Q: The target is the DUF4265 domain-containing protein from Stieleria varia, and the design is a 63-residue minibinder.

Target: MTSKTNGLFGNRRSGNLPKAANMSAKKKRADSQKHWVKINFALEQEDGYPPVSSESVWASQASDGTLKIESIPFFTDEATFQDSVAVTDEEGELWFDELIEESDNSLIWIIFMESDGQEVIDDLEAAGCDVERCNESQCAVNIPKNVRLKKIRKLLDQYAHNDELDYAEPILRQGQ

Starting design: RRRLTLPEFAALRAFVPKLQAAREATGGELVWRPERTDDEVRFSAYNVDDGFTLVAEHVARLR

Predicted starting complex, target first:
């Protein structure tokens, strides 16, 4: 069976806003309103990987024009959740240009080669992380400032010792 | 080992679809393993049912 266009590309290009951002805004906050845009990150492909040439993430634009990342990236290590970024506009398509201000969030990527990974995801969320699945075998994890990296590493290392996952830490911001 | 560098993780990600395709093509039981040197990582899958014939691999430079 030839694999079709993978879900990494399609999942993040859906029109769905992040869950935390779906709450309706109050009328009395008109001067703090946000606009939702998609930002594209160019990806360097080598030998057919990654399987796409770009990754799109959601960002919010505040009234002062700053853009903040609202997705947890799967491929790019140039920015992560809540980072403020600058973009270039190419005929209505916004492309990442540079990181303006780092958030305090860390980013982890996980592959579940020999398990479905749901128990791991549930444990990460119970510990206070945000998790987005790319597909049945891969997810991206946001570690907020108030969640200790040492605790998350210990959790993941226990599963990895049992050959249930492998992980990487593209962006670490805890303990600065 | 349990915590991969970014080049190692990218290589594993590239191997995943190759492993899946090999599983579908063989229909048999596969085992896979990583092998790392200072300069490269190699992921290899073998068909258990036919004497461990190599059926998928991915090699990436670490440096």
């Amino acid at each position: 069976m030839t694999s079709k266009t993978n879900g990494l590309f399609g999942n993040r290009r859906s029109g769905n806003l992040p869950k935390a951002a779906n709450m309706s805004a109050k009328k009395k906050r008109a001067d703090s309103q946000k606009h939702w845009v998609k930002i594209n990150f160019a990806l360097e492909q080598e030998d057919g990987y990654p399987p796409v040439s770009s990754e799109s993430v959601w960002a919010s634009q505040a009234s002062d024009g700053t853009l903040k990342i609202e997705s947890i990236p799967f491929f790019t290590d140039e920015a992560t959740f809540q980072d403020s970024v600058a973009v270039t506009d190419e005929e209505g398509e916004l492309w990442f240009d540079e990181l303006i201000e780092e958030s305090d969030n860390s980013l982890i990527w996980i592959i579940f080669m020999e398990s479905d990974g749901q128990e791991v995801i549930d444990d990460l969320e119970a510990a206070g992380c945000d998790v987005e699945r790319c597909n049945e075998s891969q997810c991206a994890v946001n570690i907020p400032k108030n969640v200790r990296l040492k605790k998350i590493r210990k959790l993941l290392d226990q599963y990895a010792h049992n050959d249930e996952l492998d992980y990487a830490e593209p962006i670490l911001r805890q303990g600065q | 080992r349990r915590r991969l560098t970014l080049p190692e993780f990218a290589a594993l990600r590239a191997f995943v679809p190759k492993l899946q395709a090999a599983r579908e093509a063989t229909g048999g039981e596969l085992v896979w393993r990583p092998e790392r040197t200072d300069d490269e990582v190699r992921f290899s899958a073998y068909n258990v049912d036919d004497g461990f014939t190599l059926v998928a691999e991915h090699v990436a430079r670490l440096r």

How does it sit?

A: Every structure here is computed, and every binding verdict is a prediction from a modeled interface, never a measurement. The binder's opening loop runs alongside the target's strand at D166 and Y167, with a backbone hydrogen bond from binder L4 to Y167. The binder's first helix lays F9, L12 and R13 across a largely nonpolar surface around target W109, I111 and M113.

Q: With R3S and W32V, would the binder hold on more firmly?

A: Yes, more firmly, by prediction, so this variant becomes the current lead. In the loop, S3 still rests against target Y167 and E169, giving up arginine's salt bridge to D157 but escaping the like-charged R153. On the first strand, V32 loses tryptophan's hydrogen bond to target E114 and only grazes M113. Relieved repulsion may help, though neither edit is isolated.

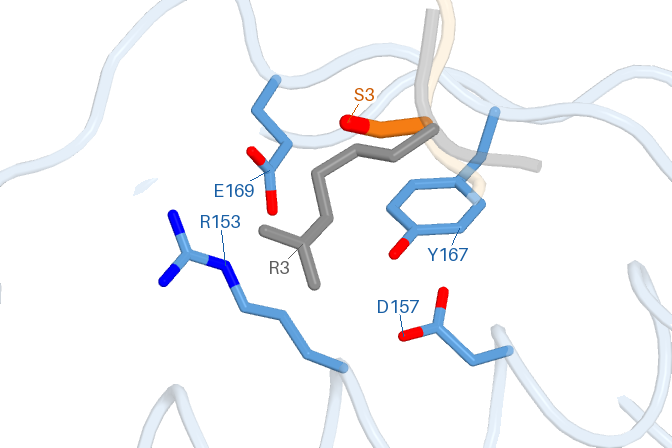
R3S near target R153, D157, Y167 and E169, with the old side chain gray, the new one orange and target residues blue. Here and below, any dashes link polar atoms that lie close in one sampled model; the discussion ignores those that don't recur across predictions.

Q: Do R13Q and F52G improve or worsen binding?

A: Neither; the prediction looks neutral, and the current lead stays. Q13 trades arginine's hydrogen bonds to target Q138 and the F74 backbone for one to Y49, suggesting that arginine is replaceable. Position 52, on the third strand, has no lasting target contact either way.

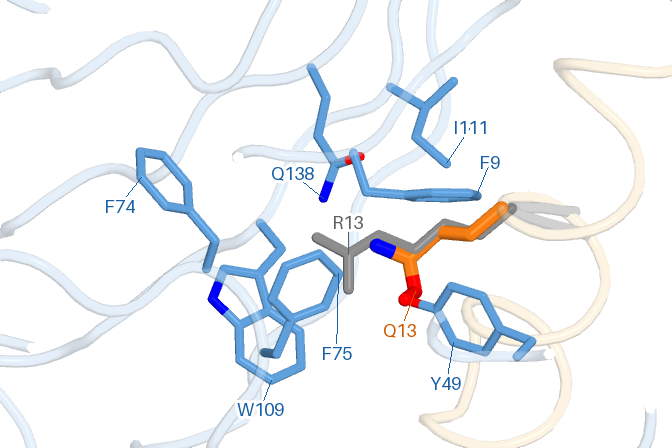
R13Q near target Y49, F74, I111 and Q138.

Q: Do R2E and R23T bring stronger binding than the current lead's?

A: No, predicted binding weakens. Binder R2 lay against target D157, which E2 hardly reaches, perhaps because the acids repel. In the helix, T23 loses arginine's hydrogen bond to the target's M113 backbone, and the pose shifts.

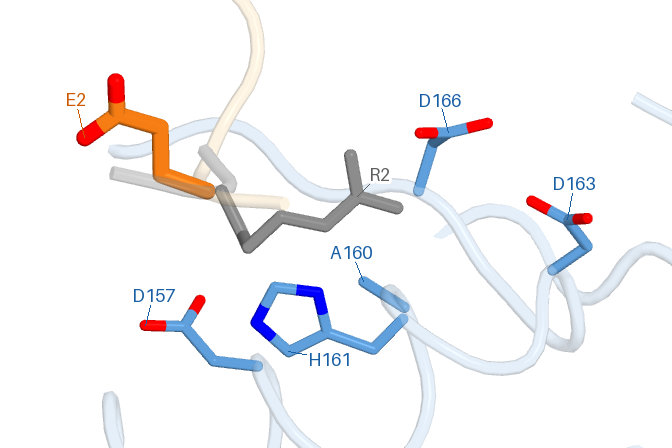
R2E near target D157, D163 and D166.

Q: Is the variant with L6K and A14S an upgrade or a downgrade?

A: A large predicted downgrade. K6 keeps leucine's contact with target P170 and adds a salt bridge to D77, while S14 loosens alanine's contact with Y49. Making these helix positions polar may cost more than the bridge returns.

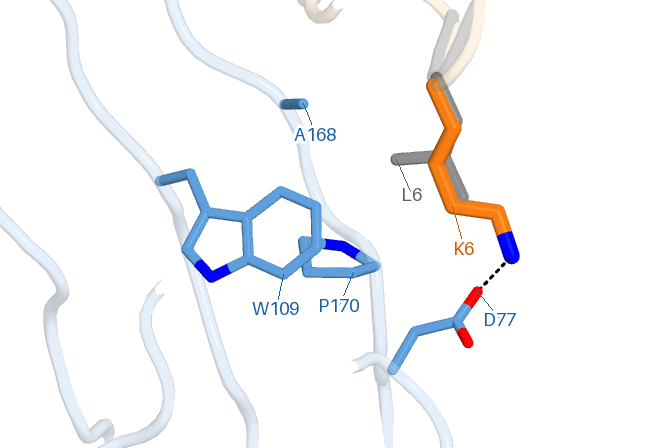
L6K near target D77, W109 and P170.

Q: Would L4N with V32I give a firmer hold?

A: No, a far weaker one is predicted, with no reliable pose. Binder L4 lay against target D166 and bonded to the Y167 backbone, whereas V32 only skimmed M113. Polar asparagine may support that backbone pairing poorly.

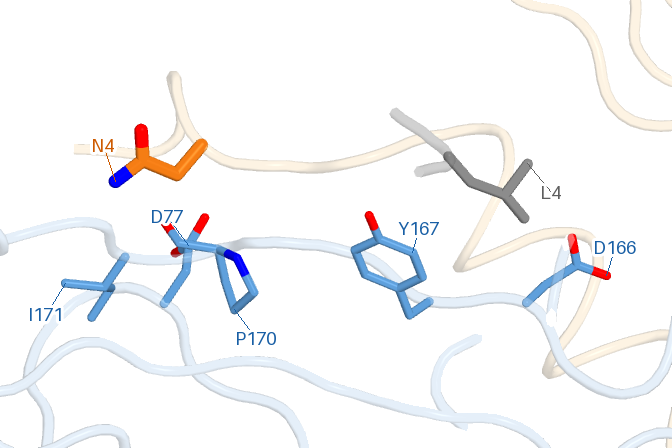
L4N, laid onto the earlier pose, near target D166 and Y167.

Q: Is binding better or worse with R2Y and A14W?

A: Much worse, as modeled. Y2 still meets target D157 and W14 still meets Y49, so the contacts don't explain the drop.

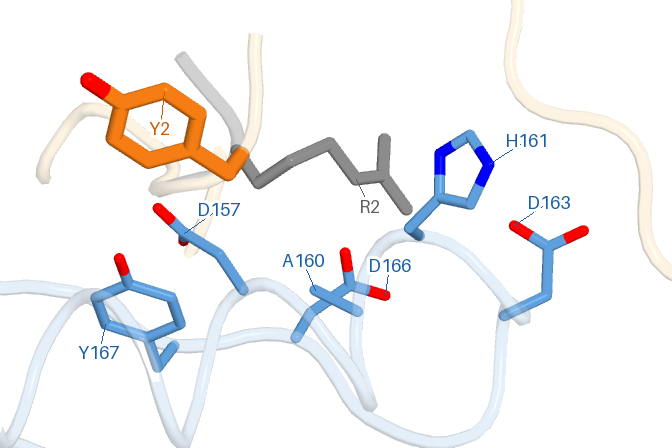
R2Y near target D157, A160 and D163.

Q: Do L4I and R23M strengthen binding?

A: No, it is predicted to weaken. I4 preserves leucine's contacts with target D166 and Y167. M23 cannot make arginine's hydrogen bond to the target's M113 backbone, a plausible source of the loss.

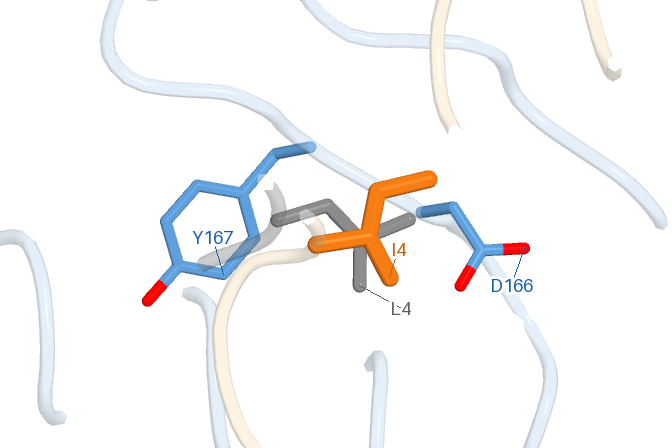
L4I near target D166 and Y167.

Q: Are S3Q and L12P a step up or down?

A: A long step down in the prediction, which settles on no clear pose. Binder S3 touched target Y167 and E169, and L12 nestled against I111, M113 and D166. Proline lacks the backbone NH a helix needs, making it the likelier culprit.

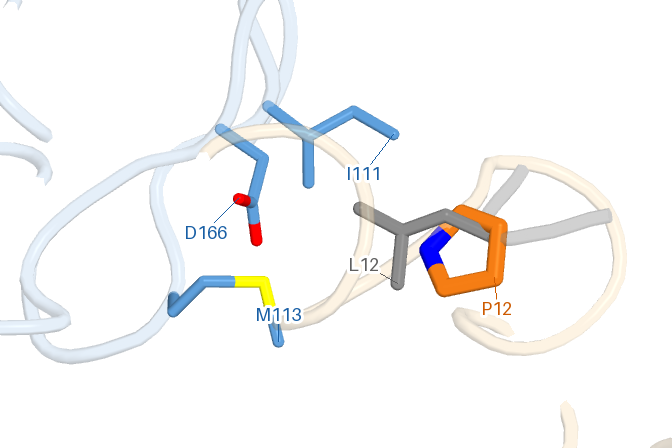
L12P, laid onto the earlier pose, near target I111, M113 and D166.

Q: Would the binder grip harder with L4R and Q20E?

A: No, the predicted grip is far weaker and the pose uncertain. Binder Q20, in the helix, only brushed target S137. Arginine might seem a match for target D166, but like asparagine it replaces a nonpolar side chain at the backbone pairing.

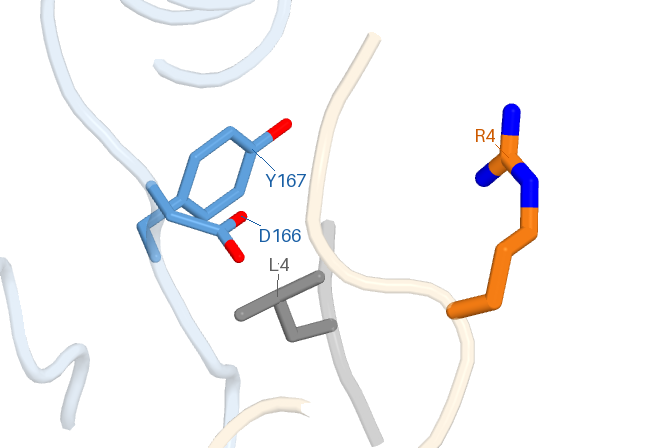
L4R near target D166 and Y167.

Q: Do L6Y and V32L help or hurt?

A: They hurt predicted binding greatly. Y6 leans on target W109 instead of P170, while L32 makes only glancing contact near M113. The ring may fit poorly, but the contacts hardly explain so large a loss.

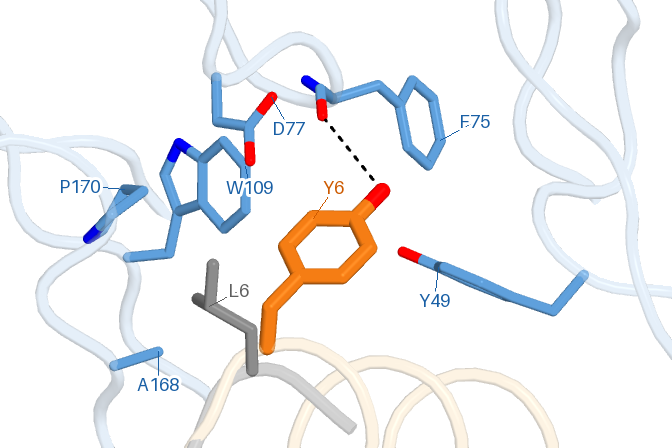
L6Y near target W109 and P170.

Q: Does stronger binding result from F9Y and L12E?

A: No, predicted binding falls sharply, leaving no dependable pose. Binder F9 sat among target W109, I110, I111, Y167 and A168, with L12 also against I111. Burying a hydroxyl and a charge there is probably costly, especially with target D166 near the new glutamate.

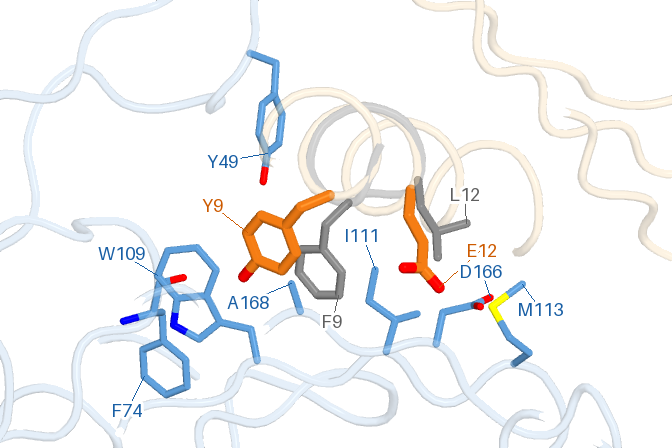
F9Y and L12E, laid onto the earlier pose, near target W109, I111, M113 and D166.

Q: Do R13F and Q20N make an upgrade or a downgrade?

A: A predicted upgrade, and this becomes the current lead. F13 gives up arginine's hydrogen bonds and settles against target Y49, P51, I111 and Q138. The pose shifts, and binder S3 gains a hydrogen bond to target E169. Since N20, like glutamine, scarcely reaches target S137, the ring's fit to a mostly nonpolar patch is the likelier cause.

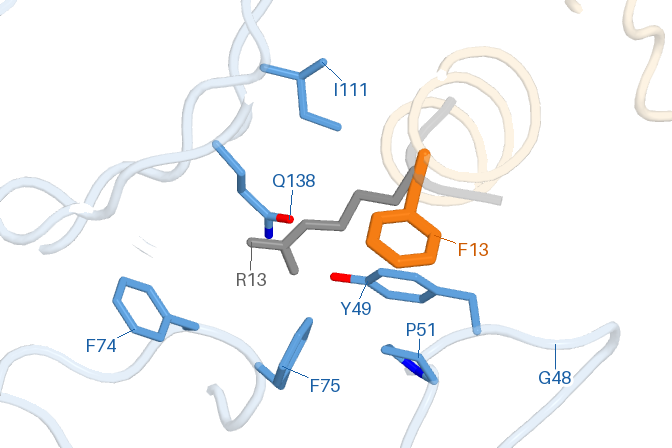
R13F near target Y49, P51, I111 and Q138.

Q: Would L4V and R33K tighten the hold?

A: No, the predicted hold is about as firm, so the current lead stays. V4 loses some packing on target Y167 but keeps the backbone bond, suggesting a smaller nonpolar residue can serve. Position 33, on the first strand, has no persistent target contact before or after.

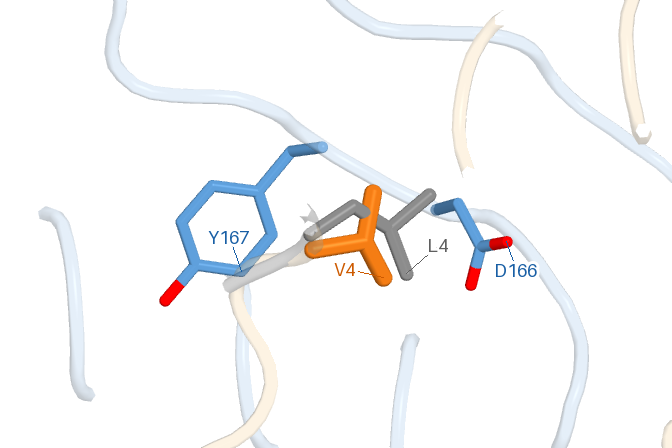
L4V near target D166 and Y167.

Q: Do V32Y and P34G improve binding or worsen it?

A: They worsen it, by prediction. Y32 lies more fully against target M113 and D163 than valine did, but G34 loses proline's contact with D163. Glycine may also loosen this binder strand.

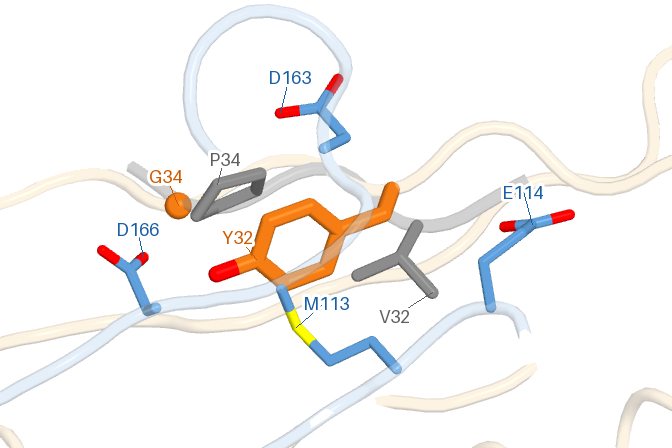
V32Y and P34G near target M113, E114 and D163.

Q: Do F9L and L19W bring stronger binding?

A: No, predicted binding is far weaker, without a trustworthy pose. Leucine may underfill the space binder F9 occupied around target W109 and I111, while tryptophan may crowd M113, where the helix's L19 rested.

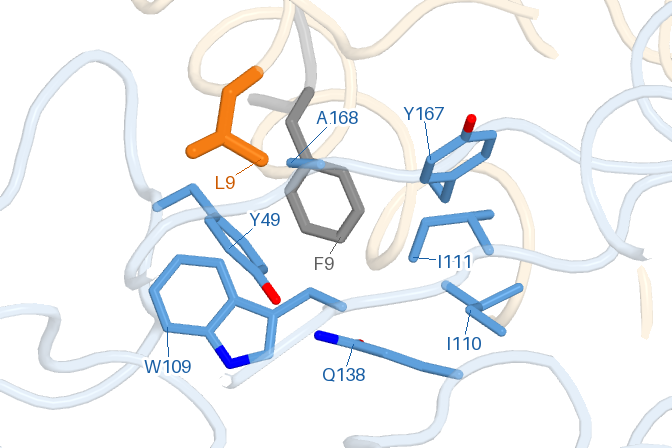
F9L near target W109, I111 and Y167.

Q: Is the variant with S3R and F13R an upgrade or a downgrade?

A: A steep predicted downgrade. R3 again approaches positive target R153 and lacks serine's hydrogen bond to E169. R13 regains its hydrogen bonds but loses target P51. Reversing both together supports keeping serine and phenylalanine without separating their effects.

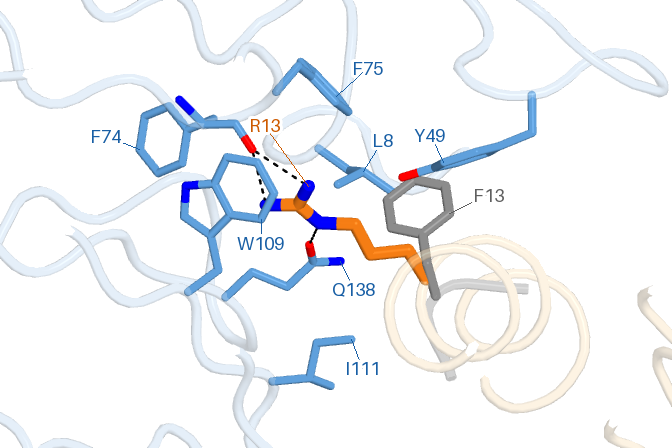
F13R near target Y49, F74, I111 and Q138.

Q: Would L12Y and F13I hold the target more firmly?

A: No, far less firmly in the prediction, with no settled pose. Both binder positions bordered target I111. Tyrosine may be too bulky at 12, and isoleucine may not replace the flat ring beside target Y49 and P51.

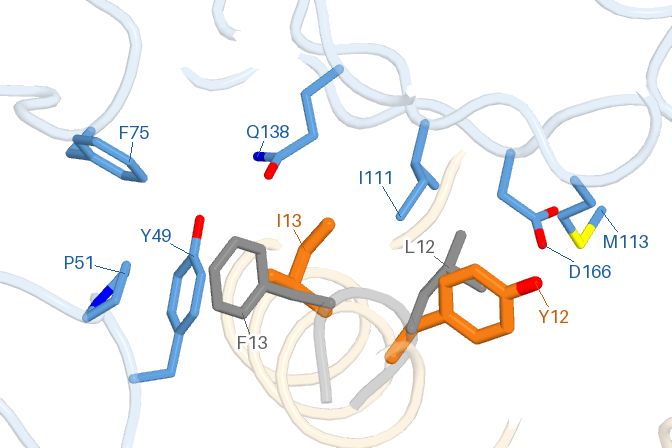
L12Y and F13I near target Y49, P51, I111 and M113.

Q: Do F13Y and P34D improve or worsen binding?

A: They worsen predicted binding greatly, and the pose is unresolved. Tyrosine's hydroxyl may not fit where binder F13 met target Y49 and P51, or aspartate may repel target D163, which P34 touched.

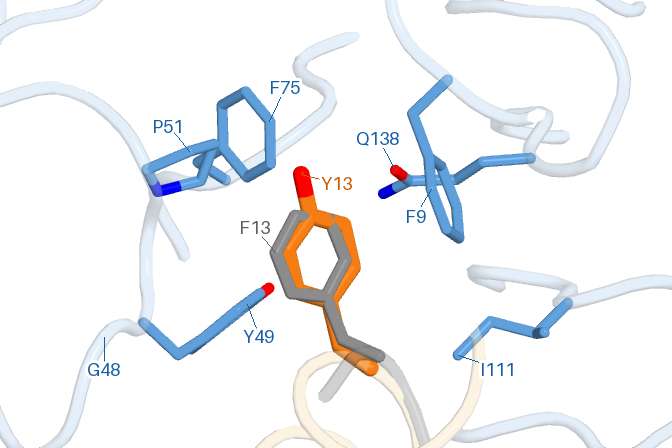
F13Y near target G48, Y49 and P51.

Q: Is binding stronger with L12Y and R23L?

A: No, it is predicted to be far weaker, again without a credible pose. Leucine cannot reproduce binder R23's salt bridge to target E114 or its hydrogen bond to M113's backbone. Both L12Y variants fare badly, consistent with limited room beside target I111.

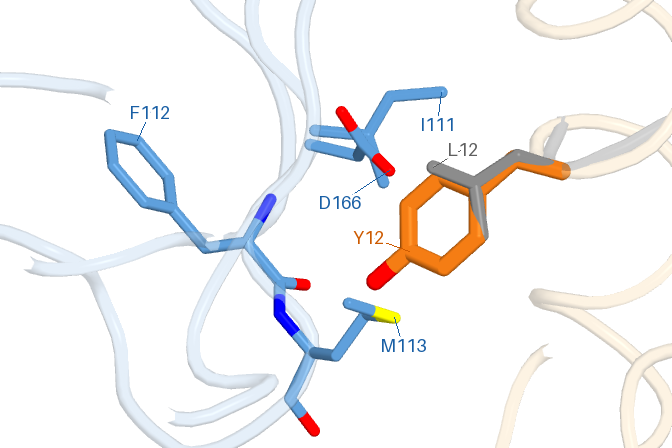
L12Y, laid onto the earlier pose, near target I111, M113 and D166.

Q: Which design comes out best?

A: The one carrying R3S, R13F, Q20N and W32V. It is predicted to bind far better than the start, with a confidently modeled interface.

Final design: RRSLTLPEFAALFAFVPKLNAAREATGGELVVRPERTDDEVRFSAYNVDDGFTLVAEHVARLR

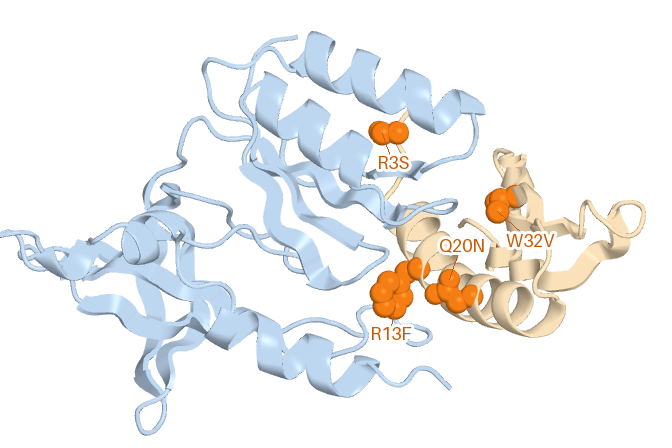
The final complex, with the target pale blue, the binder pale orange and side chains that differ from the start as orange spheres.

Q: What does this target want from a binder?

A: The predictions favor a nonpolar helix face over target Y49, W109, I111 and M113, with phenylalanine at binder positions 9 and 13 and leucine at 6, 12 and 19. In the binder's loop, they favor arginine at 2 beside target D157, a small serine at 3 beside E169, and leucine or valine at 4, pairing with Y167's backbone. At the edge, they favor binder R23 reaching target E114 and P34 against D163.

Every edit came paired with another, so individual preferences are inferences. The predictions argue against charge, proline or extra bulk at binder position 12, polar side chains at 4, positive charge near target R153, and new acids beside the target's aspartates.